The starting design was a 123-residue nanobody with no reliably predicted position on its target, a DUF1833 domain-containing protein from Microbacterium. All structures and binding effects described here were computed, not measured.

Target sequence: MSDTSFIYQVNGSGFANLIRTPSSYEANIRRLVFLLREPDRSTLSLMPLTDGRTIHDVTFDTLPTTFLQAAGTATAMTVELRRVDEDGEERLYTLGHAGSRAETPDVRIEFFGGTRSTLVYPPEVFDVEEAGDIFVHYFHTLTVPEQYTLREFALA

Starting nanobody: QVQLVETGGGLVQAGGSLRLSCAASGSIRFVFAMGWFRQAPGKEREFVATIIRGGSNIYYADSVKGRFTISRDNGKNMVYLQMHSLKPEDTAIYYCAASRLPFIHDGDDFGYWGQGTQVTVSS

Modelled complex:
């Protein structure tokens, strides 16, 4: 924790350092996730910077490739994790709740005013409050809670 | 805010080689991924290769794996596509693309595109 700081990105814009609000880092994280209810806010990505780095130390070669992100709206969003697995490979996963899944994903999550979308299974839909809890957990642990399923995305 | 310029296209015989280059300029510090796409006449644009910044992940379309190599120049804003064993079906306009988004689901996640460079492979 003490050697790790975080940067975040909204809507694919430039990154910014995660700063403490007057009350806590956790409150700021929940605020950032909550702002996805705004029509102009479609995605949030949160990335750790290790080794005492801040955004000023980041170059093209050193921007981290591990993160937690959300896309969608306050009532219907995805939560996705990119991590380094035990085999050394970096993979992107979508989080989900336990439950049955149909043969194919059929829930459309729209973002950027509907110009972008992704298909997920019904248990893979989150609201802003639960996503906030997951982002706070990630801030503290660099993991997601173990009750969630992880389904790998492959680049098409 | 990111400008991409491709060079290196041209006419080559089947079995030959070409090297494409992409120069990126502008607000490139936070470019998360760069890649190559191609579009043949009458077909949809298709993924060719991508490289995630930090160098840890390189991905290829199955149709080019083993024949094409994507690379970047350390500390520079250049990405290359080295193409070997070219086939007539590789004929296309090749586009360099870049994304500042940390997640890449498909080609629509790339927000910046070059003008493209023509590659023509004759038999």
């Amino acid at each position: 924790m003490s050697d790790t700081s975080f940067i975040y990105q909204v809507n694919g814009s430039g990154f910014a350092n995660l700063i403490r609000t007057p009350s806590s880092y956790e409150a700021n994280i929940r605020r950032l996730v909550f702002l996805l209810r705004e029509p102009d806010r479609s995605t949030l990505s949160l990335m750790p910077l290790t080794d005492g780095r801040t955004i000023h130390d980041v170059t093209f070669d050193t921007l981290p490739t591990t993160f937690l992100q959300a896309a969608g709206t306050a009532t219907a969003m995805t939560v996705e994790l990119r991590r380094v697995d035990e085999d050394g490979e970096e993979r992107l996963y979508t989080l989900g709740h336990a439950g049955s899944r149909a043969e194919t994903p059929d829930v459309r999550i729209e973002f950027f005013g509907g110009t972008r979308s992704t298909l997920v299974y019904p248990p893979e839909v989150f609201d802003v409050e639960e996503a906030g809890d997951i982002f706070v957990h990630y801030f503290h642990t660099l993991t997601v809670p173990e009750q969630y399923t992880l389904r790998e995305f492959a680049l098409a | 805010q990111v400008q991409l310029v491709e060079t290196g296209g041209g006419l080559v015989q089947a079995g030959g080689s070409l090297r494409l280059s992409c120069a990126a300029s502008g607000s490139i510090r936070f470019v998360f991924a760069m890649g190559w796409f191609r579009q043949a006449p009458g077909k949809e644009r298709e993924f060719v290769a991508t490289i995630i910044r930090g160098g840890s992940n390189i991905y290829y379309a199955d149709s080019v794996k083993g024949r094409f190599t994507i690379s970047r120049d350390n500390g520079k804003n250049m990405v290359y596509l080295q193409m070997h064993s070219l086939k007539p079906e590789d004929t296309a306009i090749y586009y360099c693309a870049a994304s500042r988004l940390p997640f890449i689901h498909d080609g629509d996640d790339f927000g910046y595109w070059g003008q493209g460079t023509q590659v023509t492979v004759s038999s």

Residues are numbered sequentially along each chain, not by an antibody scheme.

## Trial 1: positions 32, 103 and 104

Changing phenylalanine 32 to isoleucine in CDR1, with phenylalanine 103 to methionine and isoleucine 104 to leucine in CDR3, was computed to be unfavorable. Two aromatic rings were removed, but neither design docked convincingly, so no contact could explain the result.

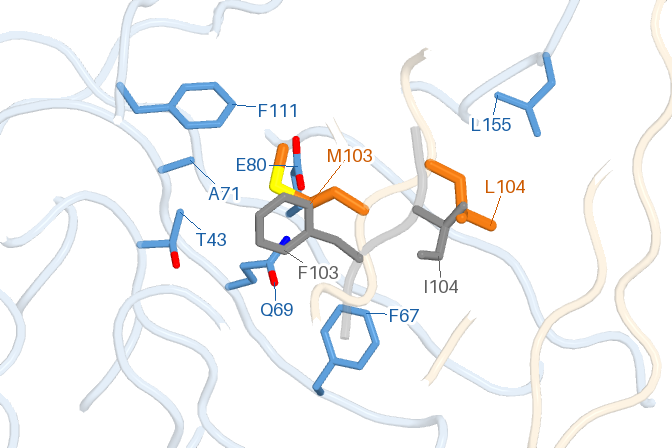
Phenylalanine 103 to methionine and isoleucine 104 to leucine, with old side chains gray, new ones orange, and target residues including Phe67, Phe111 and Leu155 blue. The close-ups each come from a single predicted structure, whose polar contacts are dashed; only those that persist from model to model count as bonds in the text.

## Trial 2: positions 53, 100 and 104

Arginine 53 to tyrosine in CDR2, with arginine 100 to phenylalanine and isoleucine 104 to leucine in CDR3, gave a poorer predicted binder than the start. Trading positive charges for aromatic rings left the placement uncertain.

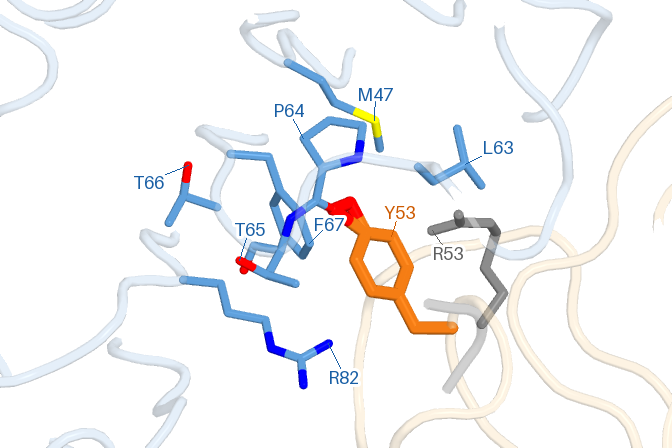
Arginine 53 to tyrosine, with target Met47, Leu63, Phe67 and Arg82.

## Trial 3: positions 29, 56 and 108

With arginine 29 to serine, serine 56 to lysine and aspartate 108 to leucine, one substitution in each CDR, computed binding went down. Again there was no dependable interface to interpret.

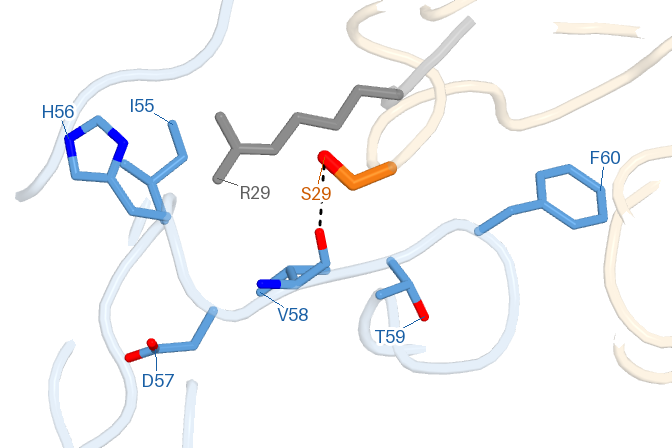
Arginine 29 to serine, with the target stretch from Ile55 to Phe60.

## Trial 4: positions 30, 100 and 104

Phenylalanine 30 to tyrosine in CDR1, combined with arginine 100 to asparagine and isoleucine 104 to leucine, also lowered computed binding. The complex remained ill defined. Leu104 had appeared in three poorer variants, but never alone, so its own effect was unknown.

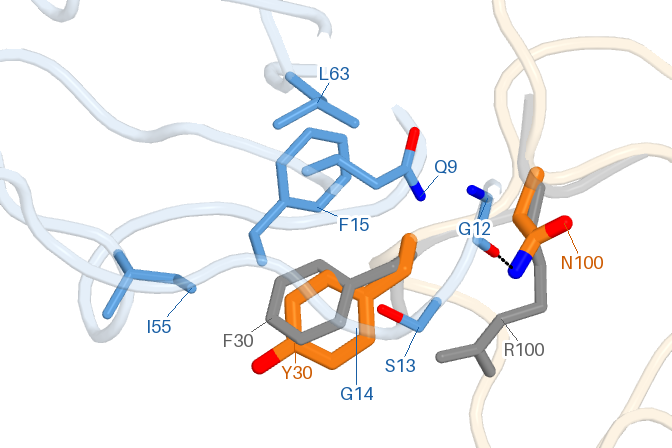
Phenylalanine 30 to tyrosine and arginine 100 to asparagine, with target Gln9, Phe15, Ile55 and Leu63.

## Trial 5: positions 30, 53 and 59

Phenylalanine 30 to aspartate, together with arginine 53 to glutamate and tyrosine 59 to phenylalanine in CDR2, was computed to be unfavorable. More acidic loops did not settle the nanobody on a site, and the start remained the running best.

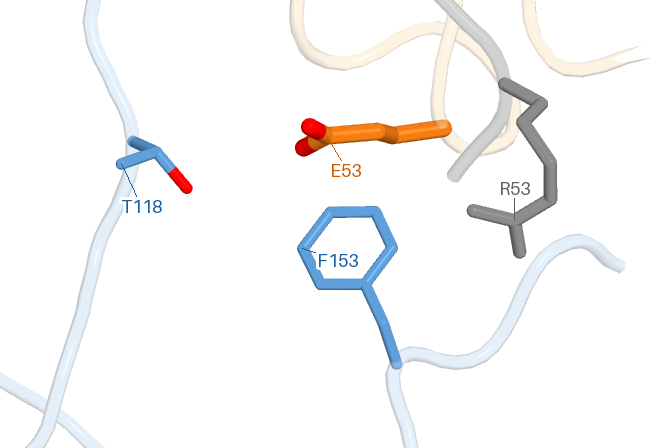
Arginine 53 to glutamate, with the old binder laid onto the new pose beside target Thr118 and Phe153.

## Trial 6: positions 100, 101 and 107

Arginine 100 to histidine, leucine 101 to aspartate and glycine 107 to leucine, all in CDR3, produced a far better predicted binder. A defined interface emerged. The binder's Asp101 formed a salt bridge with target Arg116 and lay against target Phe112. Leu107 met target Leu155 and Ala156, while His100 only grazed target Gln9.

An acid facing a positive charge and a leucine covering a nonpolar patch were both plausible anchors, although no substitution was tested separately. All three were carried forward.

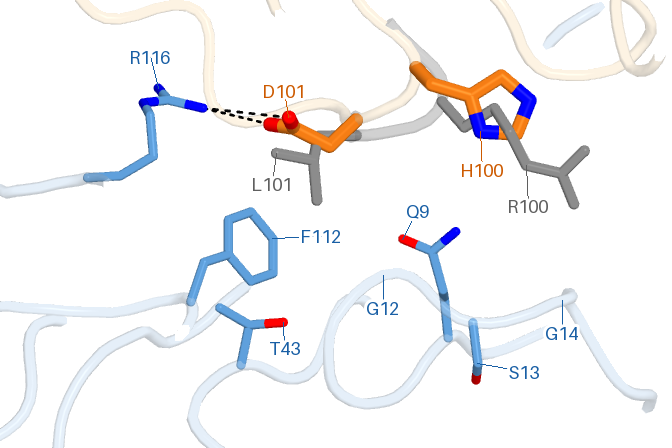
Leucine 101 to aspartate and arginine 100 to histidine, with target Gln9, Phe112 and Arg116.

## Trial 7: positions 32, 53 and 59

After phenylalanine 32 to aspartate, arginine 53 to leucine and tyrosine 59 to leucine, computed binding went down sharply. In the running best, Phe32 had rested among target Phe15, Met47 and Leu63, Arg53 had hydrogen-bonded to the backbone of target Phe60, and Tyr59 had leaned on target Leu155.

The variant could no longer be placed with confidence. A charge in a nonpolar patch and the loss of a hydrogen-bond donor may both have contributed.

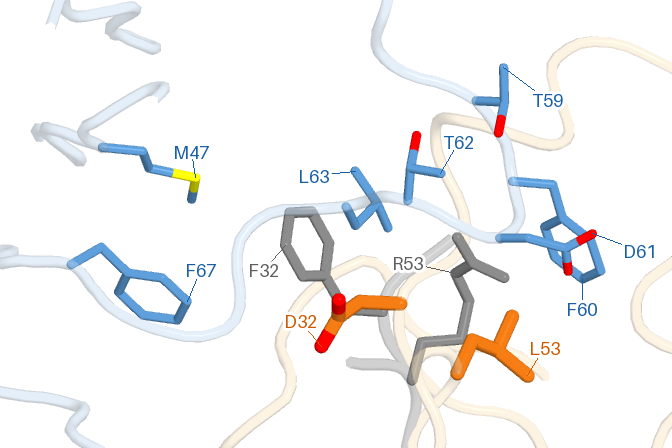
Arginine 53 to leucine and phenylalanine 32 to aspartate, laid onto the earlier pose with target Met47, Phe60 and Leu63.

## Trial 8: position 99

Serine 99 to glutamate, alone in CDR3, was computed to be favorable. The serine had made no lasting contact, whereas Glu99 formed a salt bridge with target Arg116, the likeliest source of the gain.

Contacts also shifted elsewhere: the binder's Phe32 exchanged target Phe15 and Leu63 for Phe67, and its Arg53 gained a hydrogen bond to the backbone of target Leu63. This design became the running best.

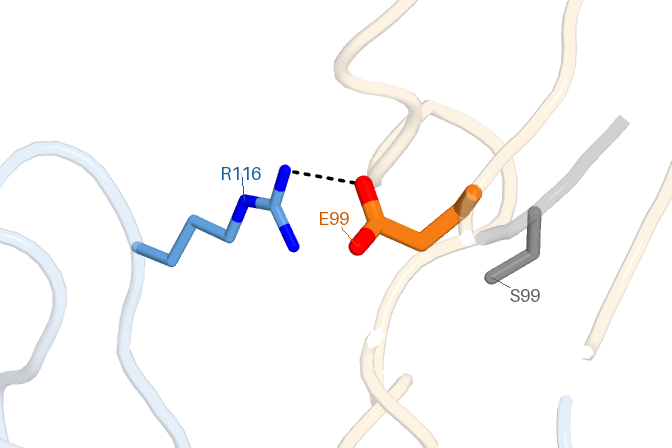
Serine 99 to glutamate, with target Arg116.

## Trial 9: position 99 again

Shortening glutamate 99 to aspartate gave a poorer predicted binder. The salt bridge to target Arg116 persisted, and the binder's Phe32 regained target Leu63, so the contacts did not explain the decline. The longer glutamate, which was kept, perhaps reached the arginine with better geometry.

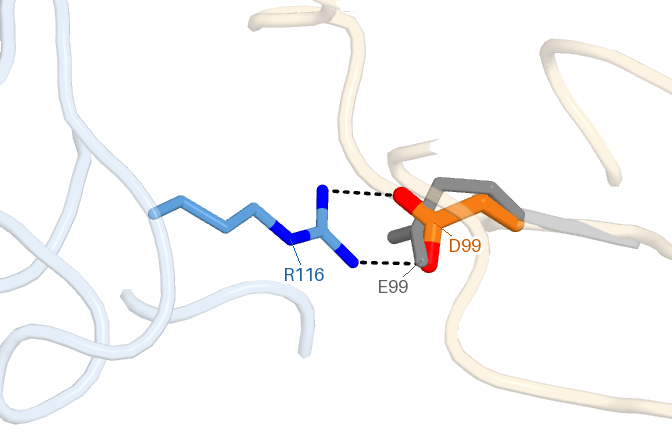
Glutamate 99 to aspartate, with target Arg116.

## Trial 10: position 110

Phenylalanine 110 to arginine, late in CDR3, was computed to be strongly unfavorable. The phenylalanine had merely brushed target Arg116. Its replacement lay against target Phe112 but brought a positive charge close to Arg116, and the salt bridge from the binder's Glu99 disappeared, as did the packing of Asp101 on target Phe112.

Repulsion probably disturbed this charged region, suggesting that even a position with little contact was constrained by its electrostatic surroundings. Phe110 stayed.

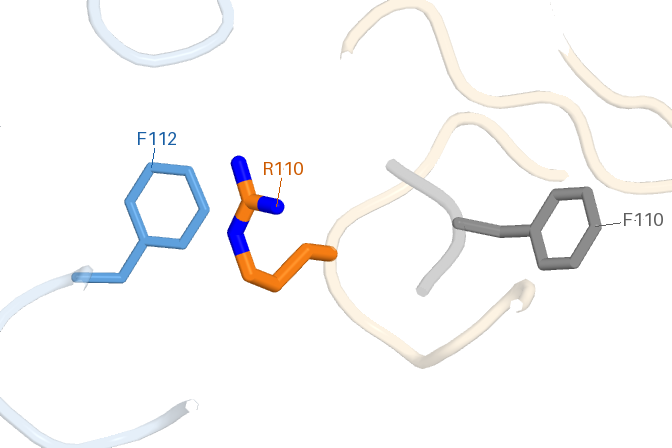
Phenylalanine 110 to arginine, with the old binder laid onto the new pose beside target Phe112.

## Trial 11: positions 51, 102 and 104

Isoleucine 51 to leucine in CDR2, with proline 102 to isoleucine and isoleucine 104 to tryptophan in CDR3, made a much poorer predicted binder. Pro102 had nestled against target Gln9, Phe15, Ser45, Met47 and Phe67. Ile102 gained a backbone hydrogen bond to Gln9 but no longer packed against it or Phe15. Trp104, despite its bulk, found only the same partner as before, target Leu155, while Leu51 pressed more fully on target Phe60.

The binder's Arg29, Phe30 and Arg72 lost packing contacts. The larger CDR3 side chains may have shifted the nanobody, but no single substitution could be blamed, and none was kept.

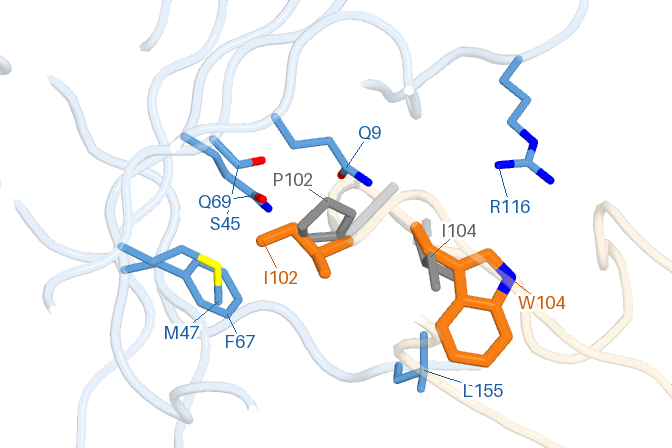
Proline 102 to isoleucine and isoleucine 104 to tryptophan, with target Gln9, Met47, Phe67 and Leu155.

## Trial 12: position 102

With proline 102 to asparagine as the only substitution, computed binding fell steeply. Of the proline's target partners, only Phe67 remained. The neighboring Asp101 lost its hydrogen bonds to target Gln9 and Thr43, and a new bond from the backbone of Phe103 to target Arg116 evidently did not compensate.

A polar amide probably suited the nonpolar surface of target Met47 and Phe67 poorly. The running best was unchanged.

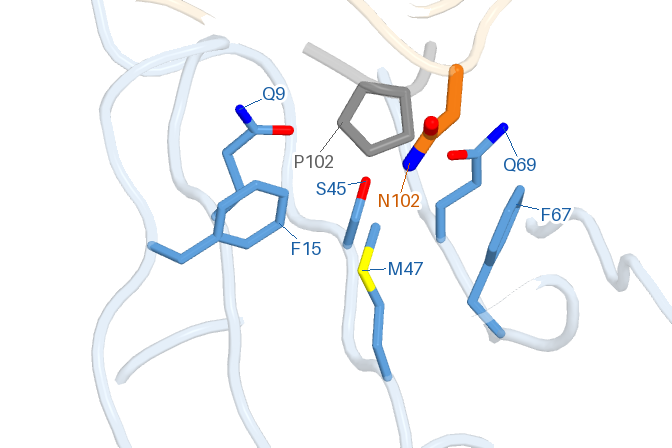
Proline 102 to asparagine, with target Gln9, Phe15, Met47 and Phe67.

## Trial 13: positions 102, 105 and 107

Proline 102 to threonine, histidine 105 to threonine and leucine 107 to threonine were together computed to be unfavorable. Thr102 retained target Met47 and Phe67 and added hydrogen bonds to target Gln9 and Gln69. Further along CDR3, Thr105 bonded to the backbone of target Ser117 but gave up the histidine's hydrogen bonds to target Glu80 and Thr118. Thr107 scarcely reached target Leu155 and Ala156.

The shorter side chains at 105 and 107 may have cost more than the new bonds supplied, and the variant was set aside.

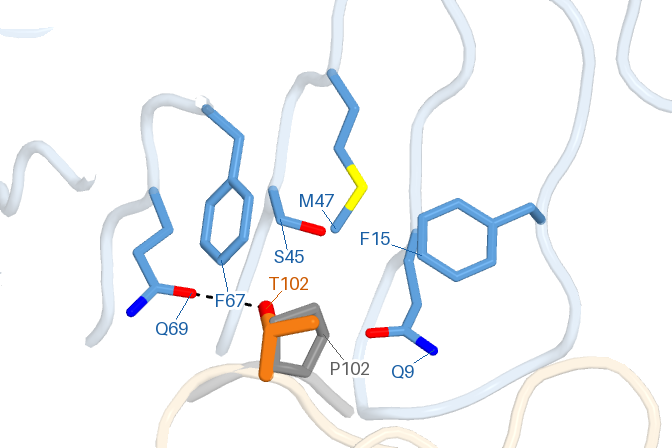
Proline 102 to threonine, with target Gln9, Met47, Phe67 and Gln69.

## Trial 14: positions 102, 103 and 106

With proline 102 to valine, phenylalanine 103 to tyrosine and aspartate 106 to histidine, computed binding went up. Val102 preserved nonpolar contact with target Met47 and Phe67, and its backbone, which unlike proline's carries an amide hydrogen, bonded to target Gln9. Tyr103 kept most of the ring's packing and added hydrogen bonds to target Thr78 and Glu80, as its hydroxyl allowed. Where Asp106 had only skimmed target Leu155, His106 bonded to the backbone of target Ser117.

Adding hydrogen bonds while retaining the central packing plausibly explained the gain, though the credit could not be divided. All three substitutions entered the running best.

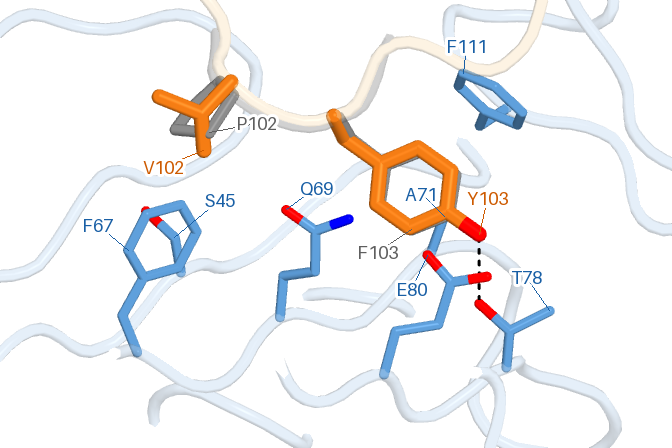
Phenylalanine 103 to tyrosine and proline 102 to valine, with target Phe67, Thr78, Glu80 and Phe111.

## Trial 15: position 101

Aspartate 101 to proline yielded a far poorer predicted binder. Asp101 had hydrogen-bonded to target Thr43 and the backbone of target Gly12 while resting against target Phe112. With proline, the complex lost its well-defined arrangement. The missing carboxylate, a newly constrained loop backbone, or both could have been responsible.

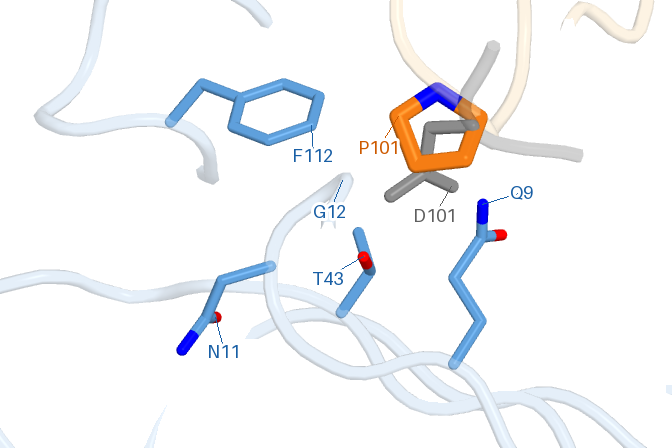
Aspartate 101 to proline, laid onto the earlier pose with target Gly12, Thr43 and Phe112.

## The resulting design

The overall best came from trial 14. It was a far better predicted binder than the start and had a confidently modelled interface. Its substitutions all lay in CDR3: Glu99, His100, Asp101, Val102, Tyr103, His106 and Leu107.

Final nanobody: QVQLVETGGGLVQAGGSLRLSCAASGSIRFVFAMGWFRQAPGKEREFVATIIRGGSNIYYADSVKGRFTISRDNGKNMVYLQMHSLKPEDTAIYYCAAEHDVYIHHLDDFGYWGQGTQVTVSS

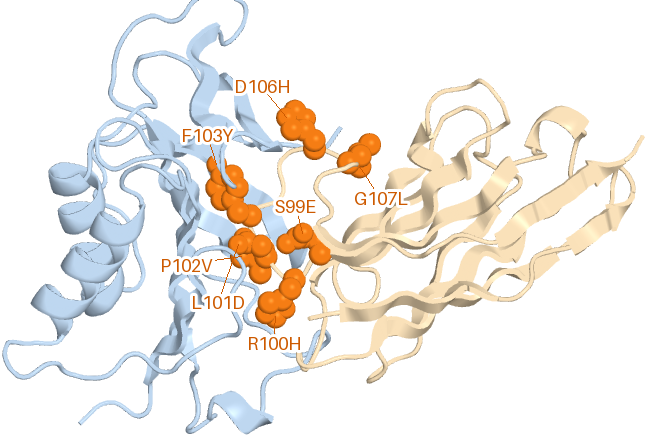
The final complex, with the target pale blue, the binder pale orange and side chains that differ from the start as orange spheres.

## What the predictions favored

CDR3 carried most of the interface. Single substitutions gave the clearest preferences: glutamate over serine or aspartate at 99, facing target Arg116, and aspartate over proline at 101, beside target Gly12 and Thr43. At 102, the better designs held a compact nonpolar residue, proline or valine, against target Met47 and Phe67.

Grouped substitutions supported, less directly, tyrosine at 103 near target Thr78 and Glu80, hydrogen-bonding histidines at 100, 105 and 106, and leucine at 107 against target Leu155 and Ala156. Outside CDR3, the binder's aromatic Phe30, Phe32 and Tyr59 covered nonpolar surface, while its Arg29 and Arg53 bonded to the target backbone.

The predictions disfavored a positive charge at 110 near target Arg116, asparagine at 102 and proline at 101. They also argued against combinations that enlarged 102 and 104, shortened 105 and 107, or stripped the aromatic and hydrogen-bonding groups from 32, 53 and 59.